# Mutational analysis of a minibinder against a CarD-like protein

The target is the CarD-like/TRCF RNAP-interacting domain-containing protein from Clostridia.

Target sequence: MFEIGEYIVYGNHGVCRVEDIGSLDISGMDKSRKCYTLQPVFSKASTLYTPVDNDKVLMRRVMSNEEALDLMEQIPDIPLLWIENDKQREEVYKEALRSHDYTDWVKMIKTLYARRQERMSQGKKMTYTDEKYLNIAKNCLFGELAIALDMDKDKVEDLINERLEQINLV

Starting binder sequence: QHHRRRSRARRRRFLLRYTPLARRLARRQLRRSAASRSRSPSSSRSVTIIVFMYEDDDDDDDDDDDDFFEIEVTIHENDDDHHQ

Predicted structure:
Amino acid sequence: MFEIGEYIVYGNHGVCRVEDIGSLDISGMDKSRKCYTLQPVFSKASTLYTPVDNDKVLMRRVMSNEEALDLMEQIPDIPLLWIENDKQREEVYKEALRSHDYTDWVKMIKTLYARRQERMSQGKKMTYTDEKYLNIAKNCLFGELAIALDMDKDKVEDLINERLEQINLV
Amino acid sequence: QHHRRRSRARRRRFLLRYTPLARRLARRQLRRSAASRSRSPSSSRSVTIIVFMYEDDDDDDDDDDDDFFEIEVTIHENDDDHHQ
């Protein structure tokens, strides 16, 4: 169970701050059911309310500063996802997103960048599916790293994109 | 009697005036965000509040109002110039 003021990752909304824990005092609602009030850190216009026992959406703590620094150092050495054929591609992305493993998210981003570069060399654009999953993974991972490293998300994104593109580009 | 079964986890967007829940959550969120948004609350600022509710599609005849797993409240401030 998380505490007020804690940063957590909440599904595809990325990093949120726990603003409150308590029943929604609203007529017609089950007042015994405790909810988190979550504020997405990088989207201030929205607030989320979810039961503390929600098992439909993944909730976990943000990685530590040390874990974030280790991950940043390891990025060049993290391999790509194994995708046997295009029919399995989206399911492989879905599984990587569902994992709690930061390395899997990096694998997915590297794979998507490599595929984008390969398709560009053939005069092709990124597919809708690839763009969808890349945007989700970037928003979640770069946001989490920004919080863990206490840096602006834009700076984190620039550093990671530079590392990934320099490694994967010709 | 018959009640409409929701086939999947489904997003529903509500205008403030359409549901009591949406109005109460919107008022609650408006109080929380007043200090963080923009300038003084001196009146010429308008806001639009949009509420999404995500529910399980395990809808039984238990008539359980708290089947939701997520409510998202979004506030849009309309600070644009009114050019005519």
């Amino acid at each position: 169970m998380f505490e007020i003021g804690e940063y957590i990752v909440y599904g595809n909304h990325g990093v949120c701050r726990v603003e409150d824990i308590g029943s929604l005092d609203i007529s017609g609602m089950d007042k015994s059911r405790k909810c988190y009030t979550l504020q997405p850190v990088f989207s201030k216009a929205s607030t989320l309310y979810t039961p503390v026992d929600n098992d439909k959406v993944l909730m976990r703590r943000v990685m530590s500063n040390e874990e974030a620094l280790d991950l940043m150092e390891q990025i060049p050495d993290i391999p790509l996802l194994w995708i046997e054929n295009d029919k399995q591609r989206e399911e492989v992305y879905k599984e990587a997103l569902r994992s709690h493993d930061y390395t899997d998210w990096v694998k997915m981003i590297k794979t998507l960048y490599a595929r984008r570069q390969e398709r560009m060399s053939q005069g092709k654009k990124m597919t809708y599916t690839d763009e969808k999953y890349l945007n989700i993974a970037k928003n979640c991972l770069f946001g989490e790293l920004a919080i863990a490293l206490d840096m602006d998300k834009d700076k984190v994104e620039d550093l990671i994109n530079e590392r990934l593109e320099q490694i994967n580009l010709v | 009697q018959h009640h409409r079964r929701r086939s999947r986890a489904r997003r529903r967007r509500f205008l403030l005036r359409y549901t009591p829940l949406a109005r109460r959550l919107a008022r609650r969120q408006l109080r929380r965000s007043a200090a963080s948004r923009s300038r003084s609350p001196s009146s010429s600022r308008s806001v639009t509040i949009i509420v999404f509710m995500y529910e399980d599609d395990d809808d039984d005849d238990d008539d359980d109002d708290d089947d939701f797993f997520e409510i998202e409240v979004t506030i849009h401030e309309n600070d644009d110039d009114h050019h005519q």

All structures are predicted, and every binding outcome is computed from them rather than measured.

## 1. R24Q and D65E

The predicted verdict on binder mutations R24Q and D65E is unchanged binding, so the starting design remains the baseline. In helix 1, Q24 rests against target I26, which arginine only grazes, without evident benefit. Loop position 65 makes no lasting contact either way.

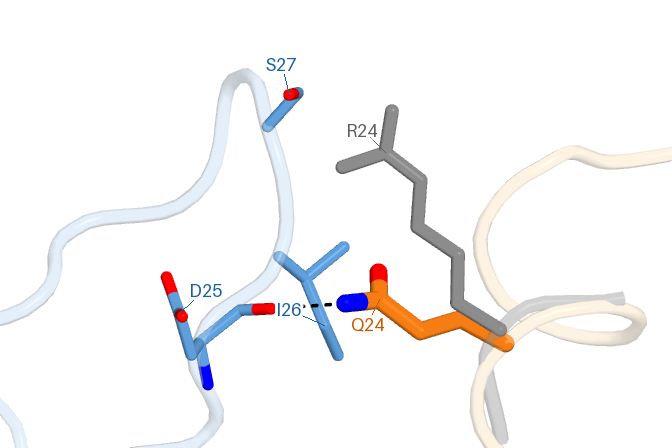
R24Q near target D25, I26 and S27, with the old side chain gray, the new one orange and target residues blue. Only one of the repeated predictions is pictured each time, with dashes for its possible hydrogen bonds; some don't hold up in repeat predictions, and the text doesn't count them.

## 2. R28F and V73L

R28F with V73L is predicted to render the binder less potent at binding than the baseline. Helix residue R28 only brushes the target, whereas V73 in strand 2 pairs its backbone with target T47 and lies against target Y49. The variant cannot be placed reliably, and neither mutation can be blamed alone.

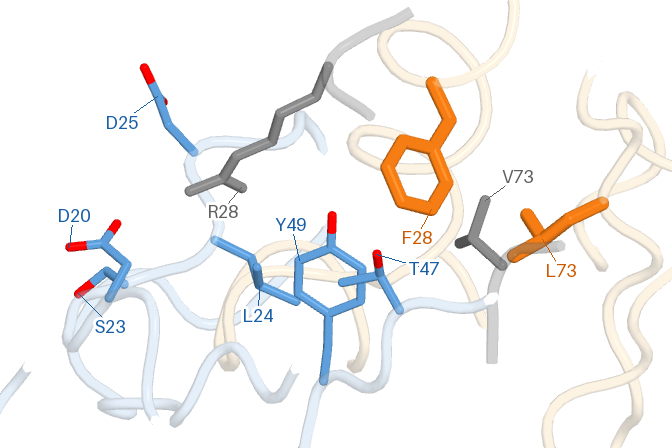
R28F and V73L overlaid on the baseline pose, near target L24, T47 and Y49.

## 3. F69S and V73K

Once F69S and V73K are made, the binder is expected to grip more loosely than the baseline. Both replace hydrophobic strand residues with polar ones: F69 contacts target K56 and V57, and V73 contacts target Y49. Losing this packing may explain why no dependable pose emerges.

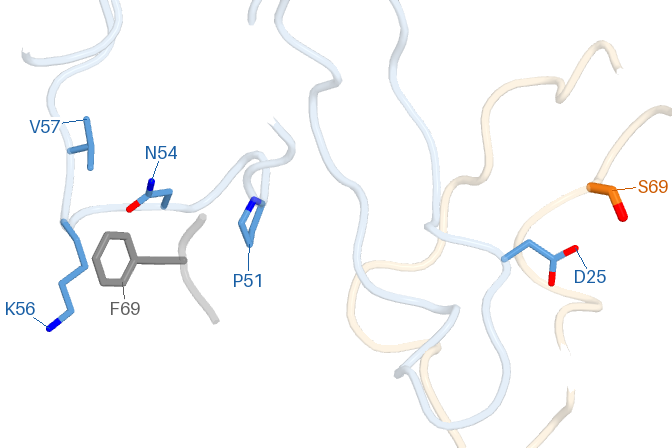
F69S overlaid on the baseline pose, near target N54, K56 and V57.

## 4. D65E

D65E alone counts as neutral for predicted binding, and the baseline stands. The loop side chain lengthens and keeps its charge, but neither version engages the target steadily.

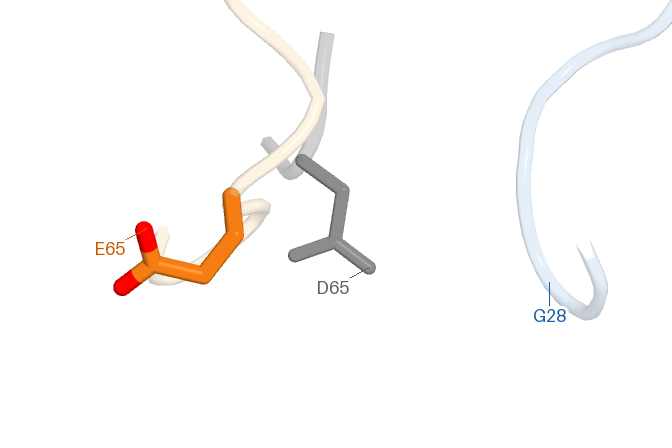
D65E with target G28.

## 5. V73T

The computed verdict on V73T is reduced binding. Threonine resembles valine in shape but swaps a methyl for a hydroxyl, which may suit the ring of target Y49 less well. The variant's placement is too uncertain to confirm this.

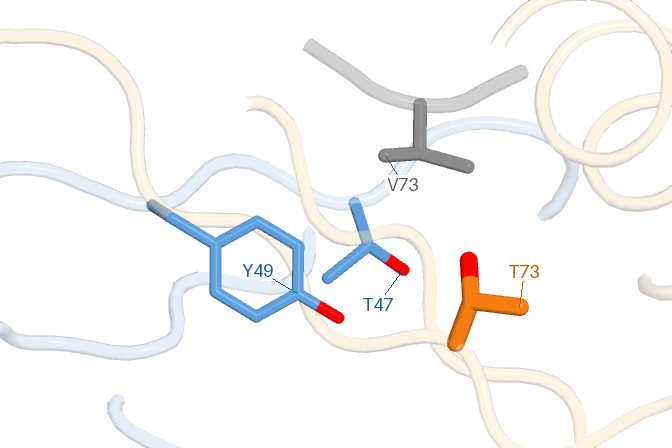
V73T overlaid on the baseline pose, beside target T47 and Y49.

## 6. D67P

D67P is predicted to make the binder far more potent at binding, and this variant becomes the baseline. Loop residue D67 hardly reaches target R33, whereas P67 forms a backbone hydrogen bond to it and sits against target M29.

The pose also shifts. Binder Y54 gains contact with target K56 and V57, binder F68 leaves target M29 and P51 for D53, and binder F69 loses its backbone hydrogen bond to target N54. Proline may stiffen the acidic loop into a favorable shape just before strand 2, though removing a charge could also contribute.

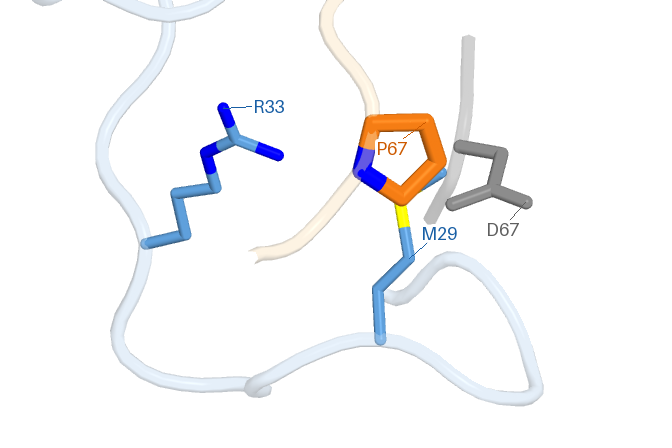
D67P beside target M29 and R33.

## 7. V73I

With V73I in place, the modelled grip is far looser than that of the new baseline. Isoleucine adds just one carbon to the residue that meets target T47 and Y49, yet the complex becomes poorly defined. The contacts do not explain so large an effect.

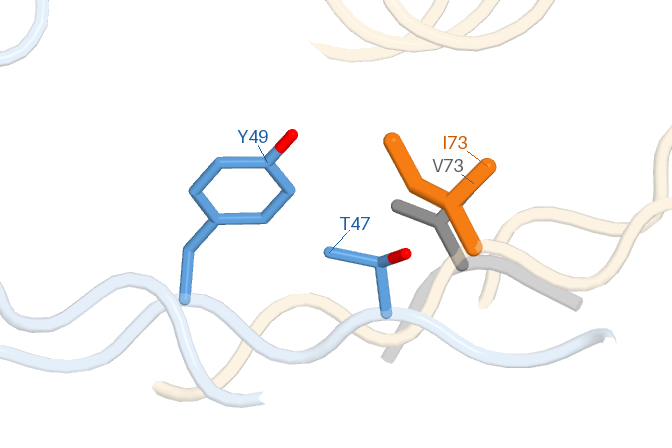
V73I beside target T47 and Y49.

## 8. V73Q

V73Q rates as a heavy loss for predicted binding. A flexible, polar side chain replaces the valine against target Y49, and no reliable pose results. Together with threonine and lysine, this suggests that the position tolerates polarity poorly.

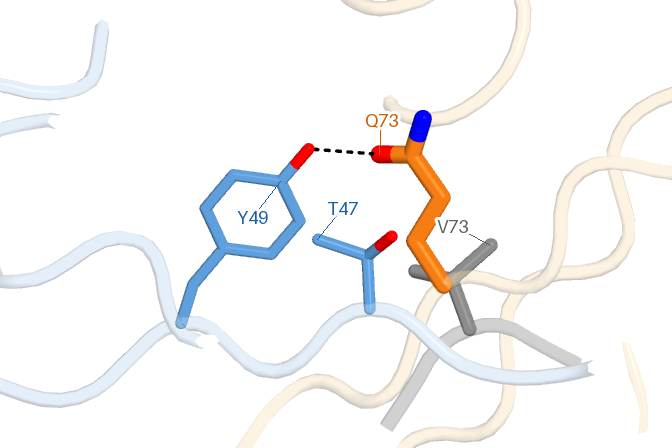
V73Q beside target T47 and Y49.

## 9. Q29L and E72L

The verdict on Q29L with E72L is greatly reduced predicted binding. Helix residue Q29 hydrogen-bonds to target T47 and the backbone of target A45, while strand residue E72 leans on target L48. Leucine side chains cannot form hydrogen bonds, but without a trustworthy pose or single mutants the cause remains open.

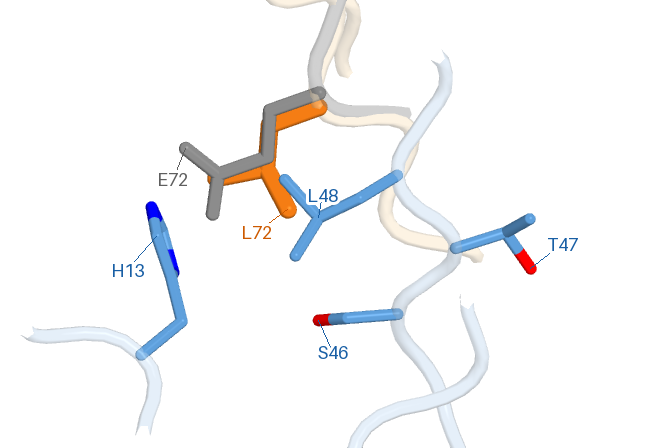
E72L near target H13, S46, T47 and L48.

## 10. F68D

F68D is expected to leave the binder less potent at binding than the baseline. Loop residue F68 covers the target loop from D53 to K56. Aspartate forms salt bridges with target R33 and K56 but lies near target D53 and D55, and binder D56 loses its own bridge to target K56. Repulsion and lost aromatic surface plausibly outweigh the new ion pairs.

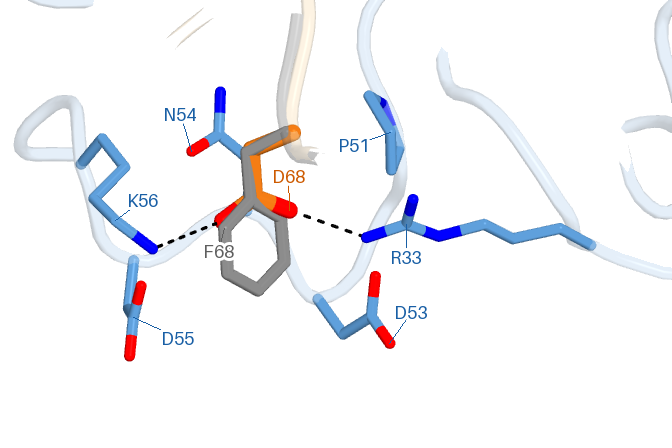
F68D among target R33, D53, D55 and K56.

## 11. F14M

Once F14M is made, the binder is predicted to hold far more loosely than the baseline. Neither helix residue contacts the target consistently, yet binder D66 loses its packing with target R33, as does binder I75 with target A45. An indirect effect through the binder's fold is possible.

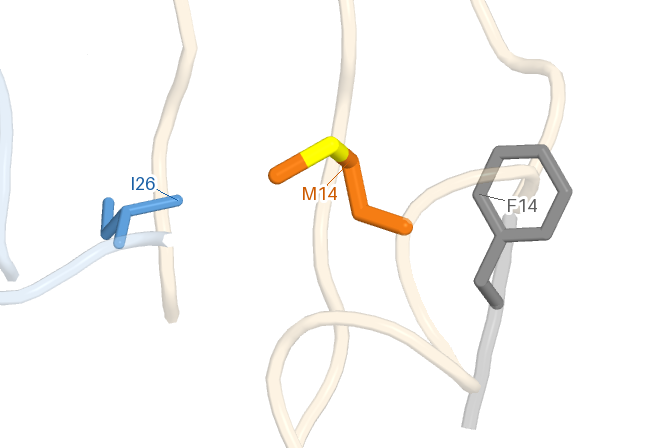
F14M and target I26, with the old binder overlaid on the new pose.

## 12. I71Y and T74I

I71Y with T74I amounts to a major setback for computed binding. In strand 2, I71 meets target Y49 through both backbone and side chain, while T74 touches target A45 and hydrogen-bonds to target S46. The variant has no settled pose; added bulk at 71, the missing hydroxyl at 74, or both could be responsible.

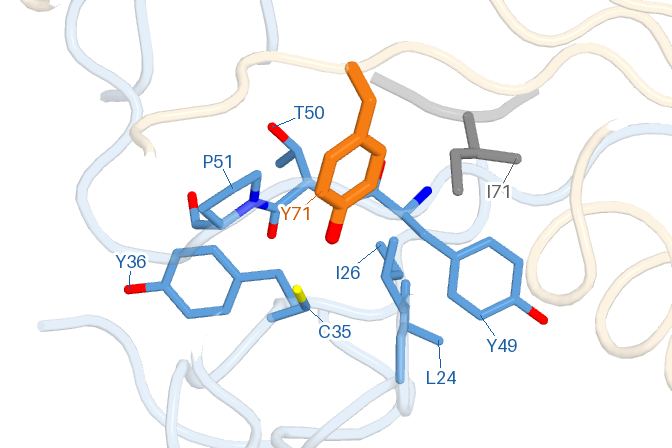
I71Y overlaid on the baseline pose, near target L24, I26 and Y49.

## 13. R24K and F69L

The modelled verdict on R24K with F69L is reduced binding. Binder position 24 has little contact either way. Baseline F69 nestles among target L24, I26, C35 and P51, whereas L69 meets target K56 and V57, as F69 does in the starting design. Binder F68 moves onto target C35 and P51, while binder Y54, D56 and D66 each lose an interaction. The pair may partly undo the arrangement that follows D67P.

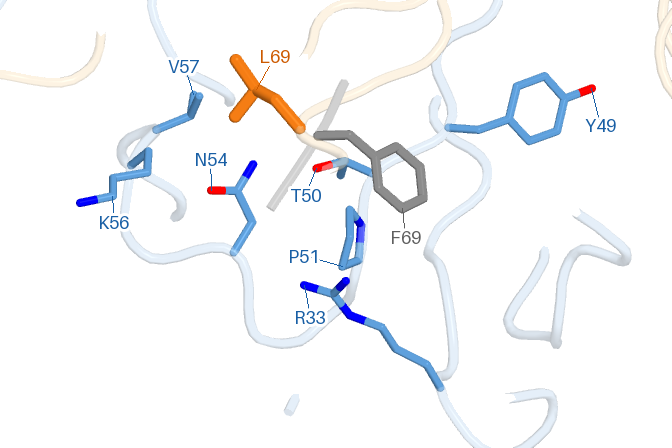
F69L near target P51, N54, K56 and V57.

## 14. R28T and I71M

R28T with I71M is predicted to render the binder far less potent at binding. In the baseline, both original residues press against target Y49, one from the helix and one from the strand. Shorter threonine and more flexible methionine might loosen that packing, but the variant's contacts cannot be assigned.

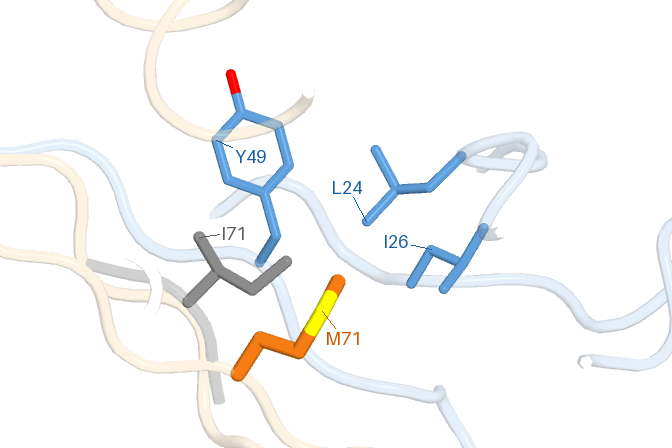
I71M overlaid on the baseline pose, near target L24, I26 and Y49.

## 15. L16A and V73I

Once L16A and V73I are made, the binder is expected to grip more tightly, and both join D67P in the baseline. Helix position 16 has no stable target contact before or after. I73 keeps the backbone pairing with target T47 but lacks valine's contact with target Y49.

Elsewhere, binder R17 gains packing with target I26 and M29, and binder Y18 with I26. Binder Q29 gives up its hydrogen bonds to target A45 and T47, and binder F69 leaves target I26. Since V73I alone is strongly unfavorable, L16A makes the difference, perhaps by letting the helix settle differently. L16A is not tested alone.

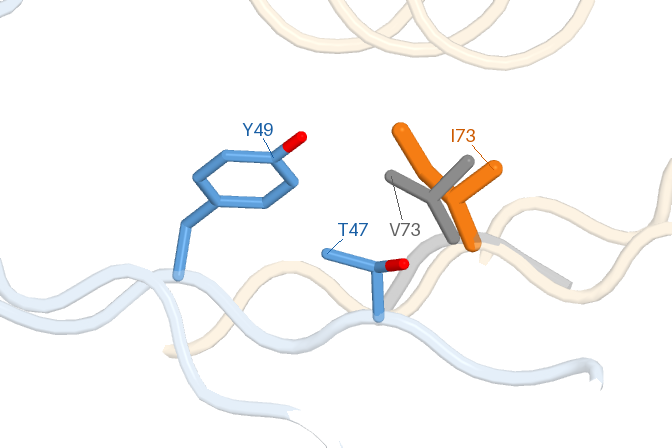
V73I with target T47 and Y49.

## 16. Y54F

Y54F is best described as neutral for predicted binding and is not carried forward. In this binder loop, phenylalanine preserves tyrosine's contacts with target N54 and K56 and adds target V57, so the hydroxyl appears dispensable.

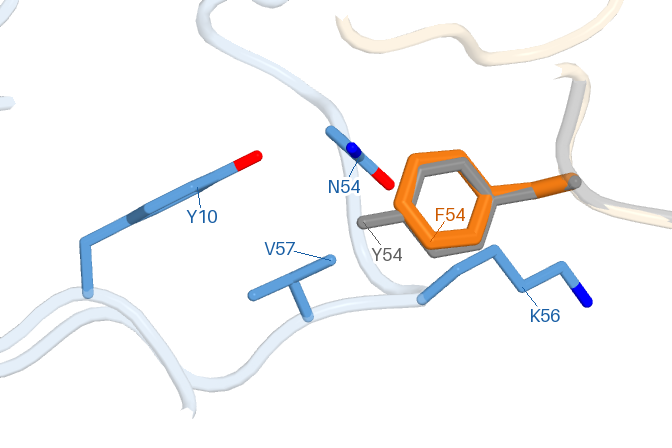
Y54F near target N54, K56 and V57.

## 17. Y54P

The computed verdict on Y54P is sharply reduced binding. Proline removes the ring that meets target N54 and K56, and no credible pose remains. Its constrained backbone and missing amide hydrogen may distort this part of the loop.

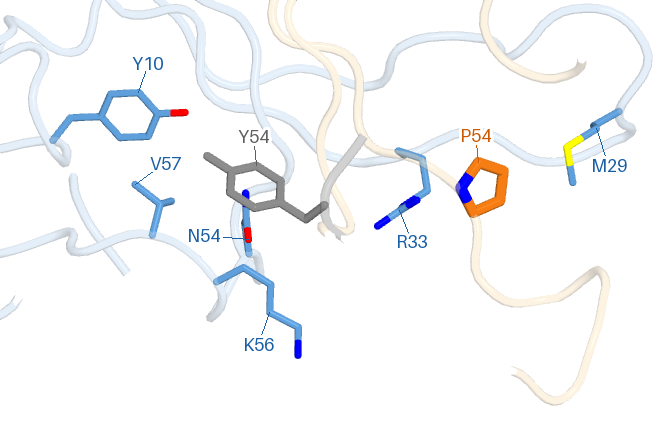
Y54P overlaid on the baseline pose, near target N54, K56 and V57.

## 18. Y54I and E70W

Y54I with E70W is predicted to leave the binder about as potent at binding as the baseline, which is retained. I54 keeps contact with target K56 but not N54. Strand residue W70 lies against target Y10 and H13, giving up glutamate's hydrogen bonds to both and its contact with target L48. Aromatic packing may substitute for those bonds, or the mutations may offset each other.

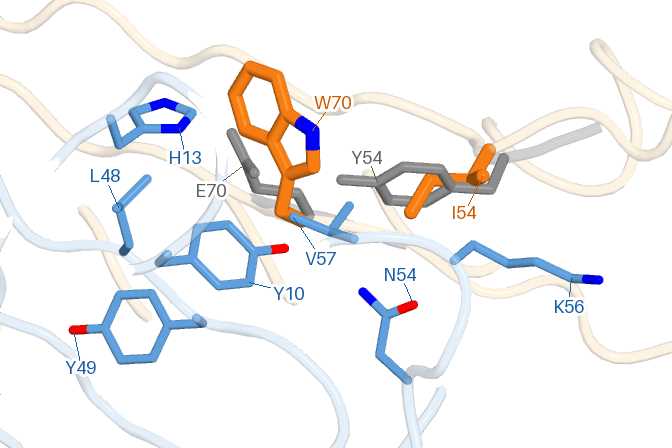
E70W and Y54I near target Y10, H13, N54 and K56.

## Final design and target preferences

The best design carries L16A, D67P and V73I, and is predicted to bind far better than the start, with a confidently modelled interface.

Final binder sequence: QHHRRRSRARRRRFLARYTPLARRLARRQLRRSAASRSRSPSSSRSVTIIVFMYEDDDDDDDDDDDPFFEIEITIHENDDDHHQ

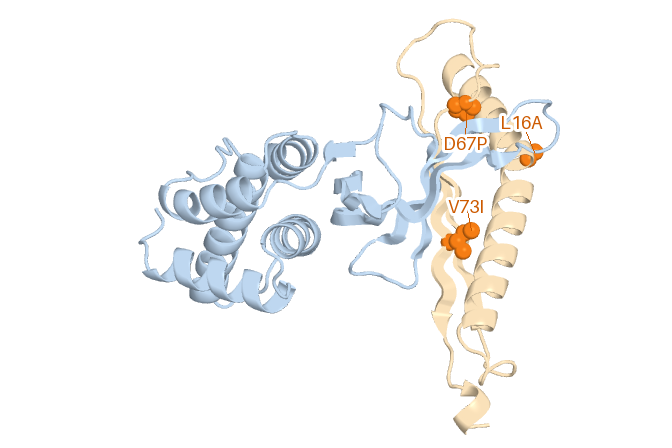
The final complex, with the target pale blue, the binder pale orange and side chains that differ from the start as orange spheres.

The predictions favor a binder strand whose positions 71, 73 and 75 pair backbones with target Y49, T47 and A45. Branched hydrophobic residues suit these positions, although the choice of valine or isoleucine at 73 depends on helix position 16. Between them, binder E72 contacts target L48, and T74 hydrogen-bonds to target S46. The helix covers target L24, I26, M29 and Y49 through R17, Y18, L21 and L25.

At the strand's entrance, the models favor proline at binder position 67 beside target R33, followed by phenylalanines at 68 and 69 against the target's D53–K56 loop and C35–P51 patch. Binder position 54 accepts either tyrosine or phenylalanine, and isoleucine there is tolerated together with tryptophan at 70.

The predictions argue against polar residues at binder position 73, aspartate at 68, proline at 54 and methionine at 14, even though the last makes no steady target contact. They also favor keeping I71, with the caveat that its replacements are tested only alongside other mutations.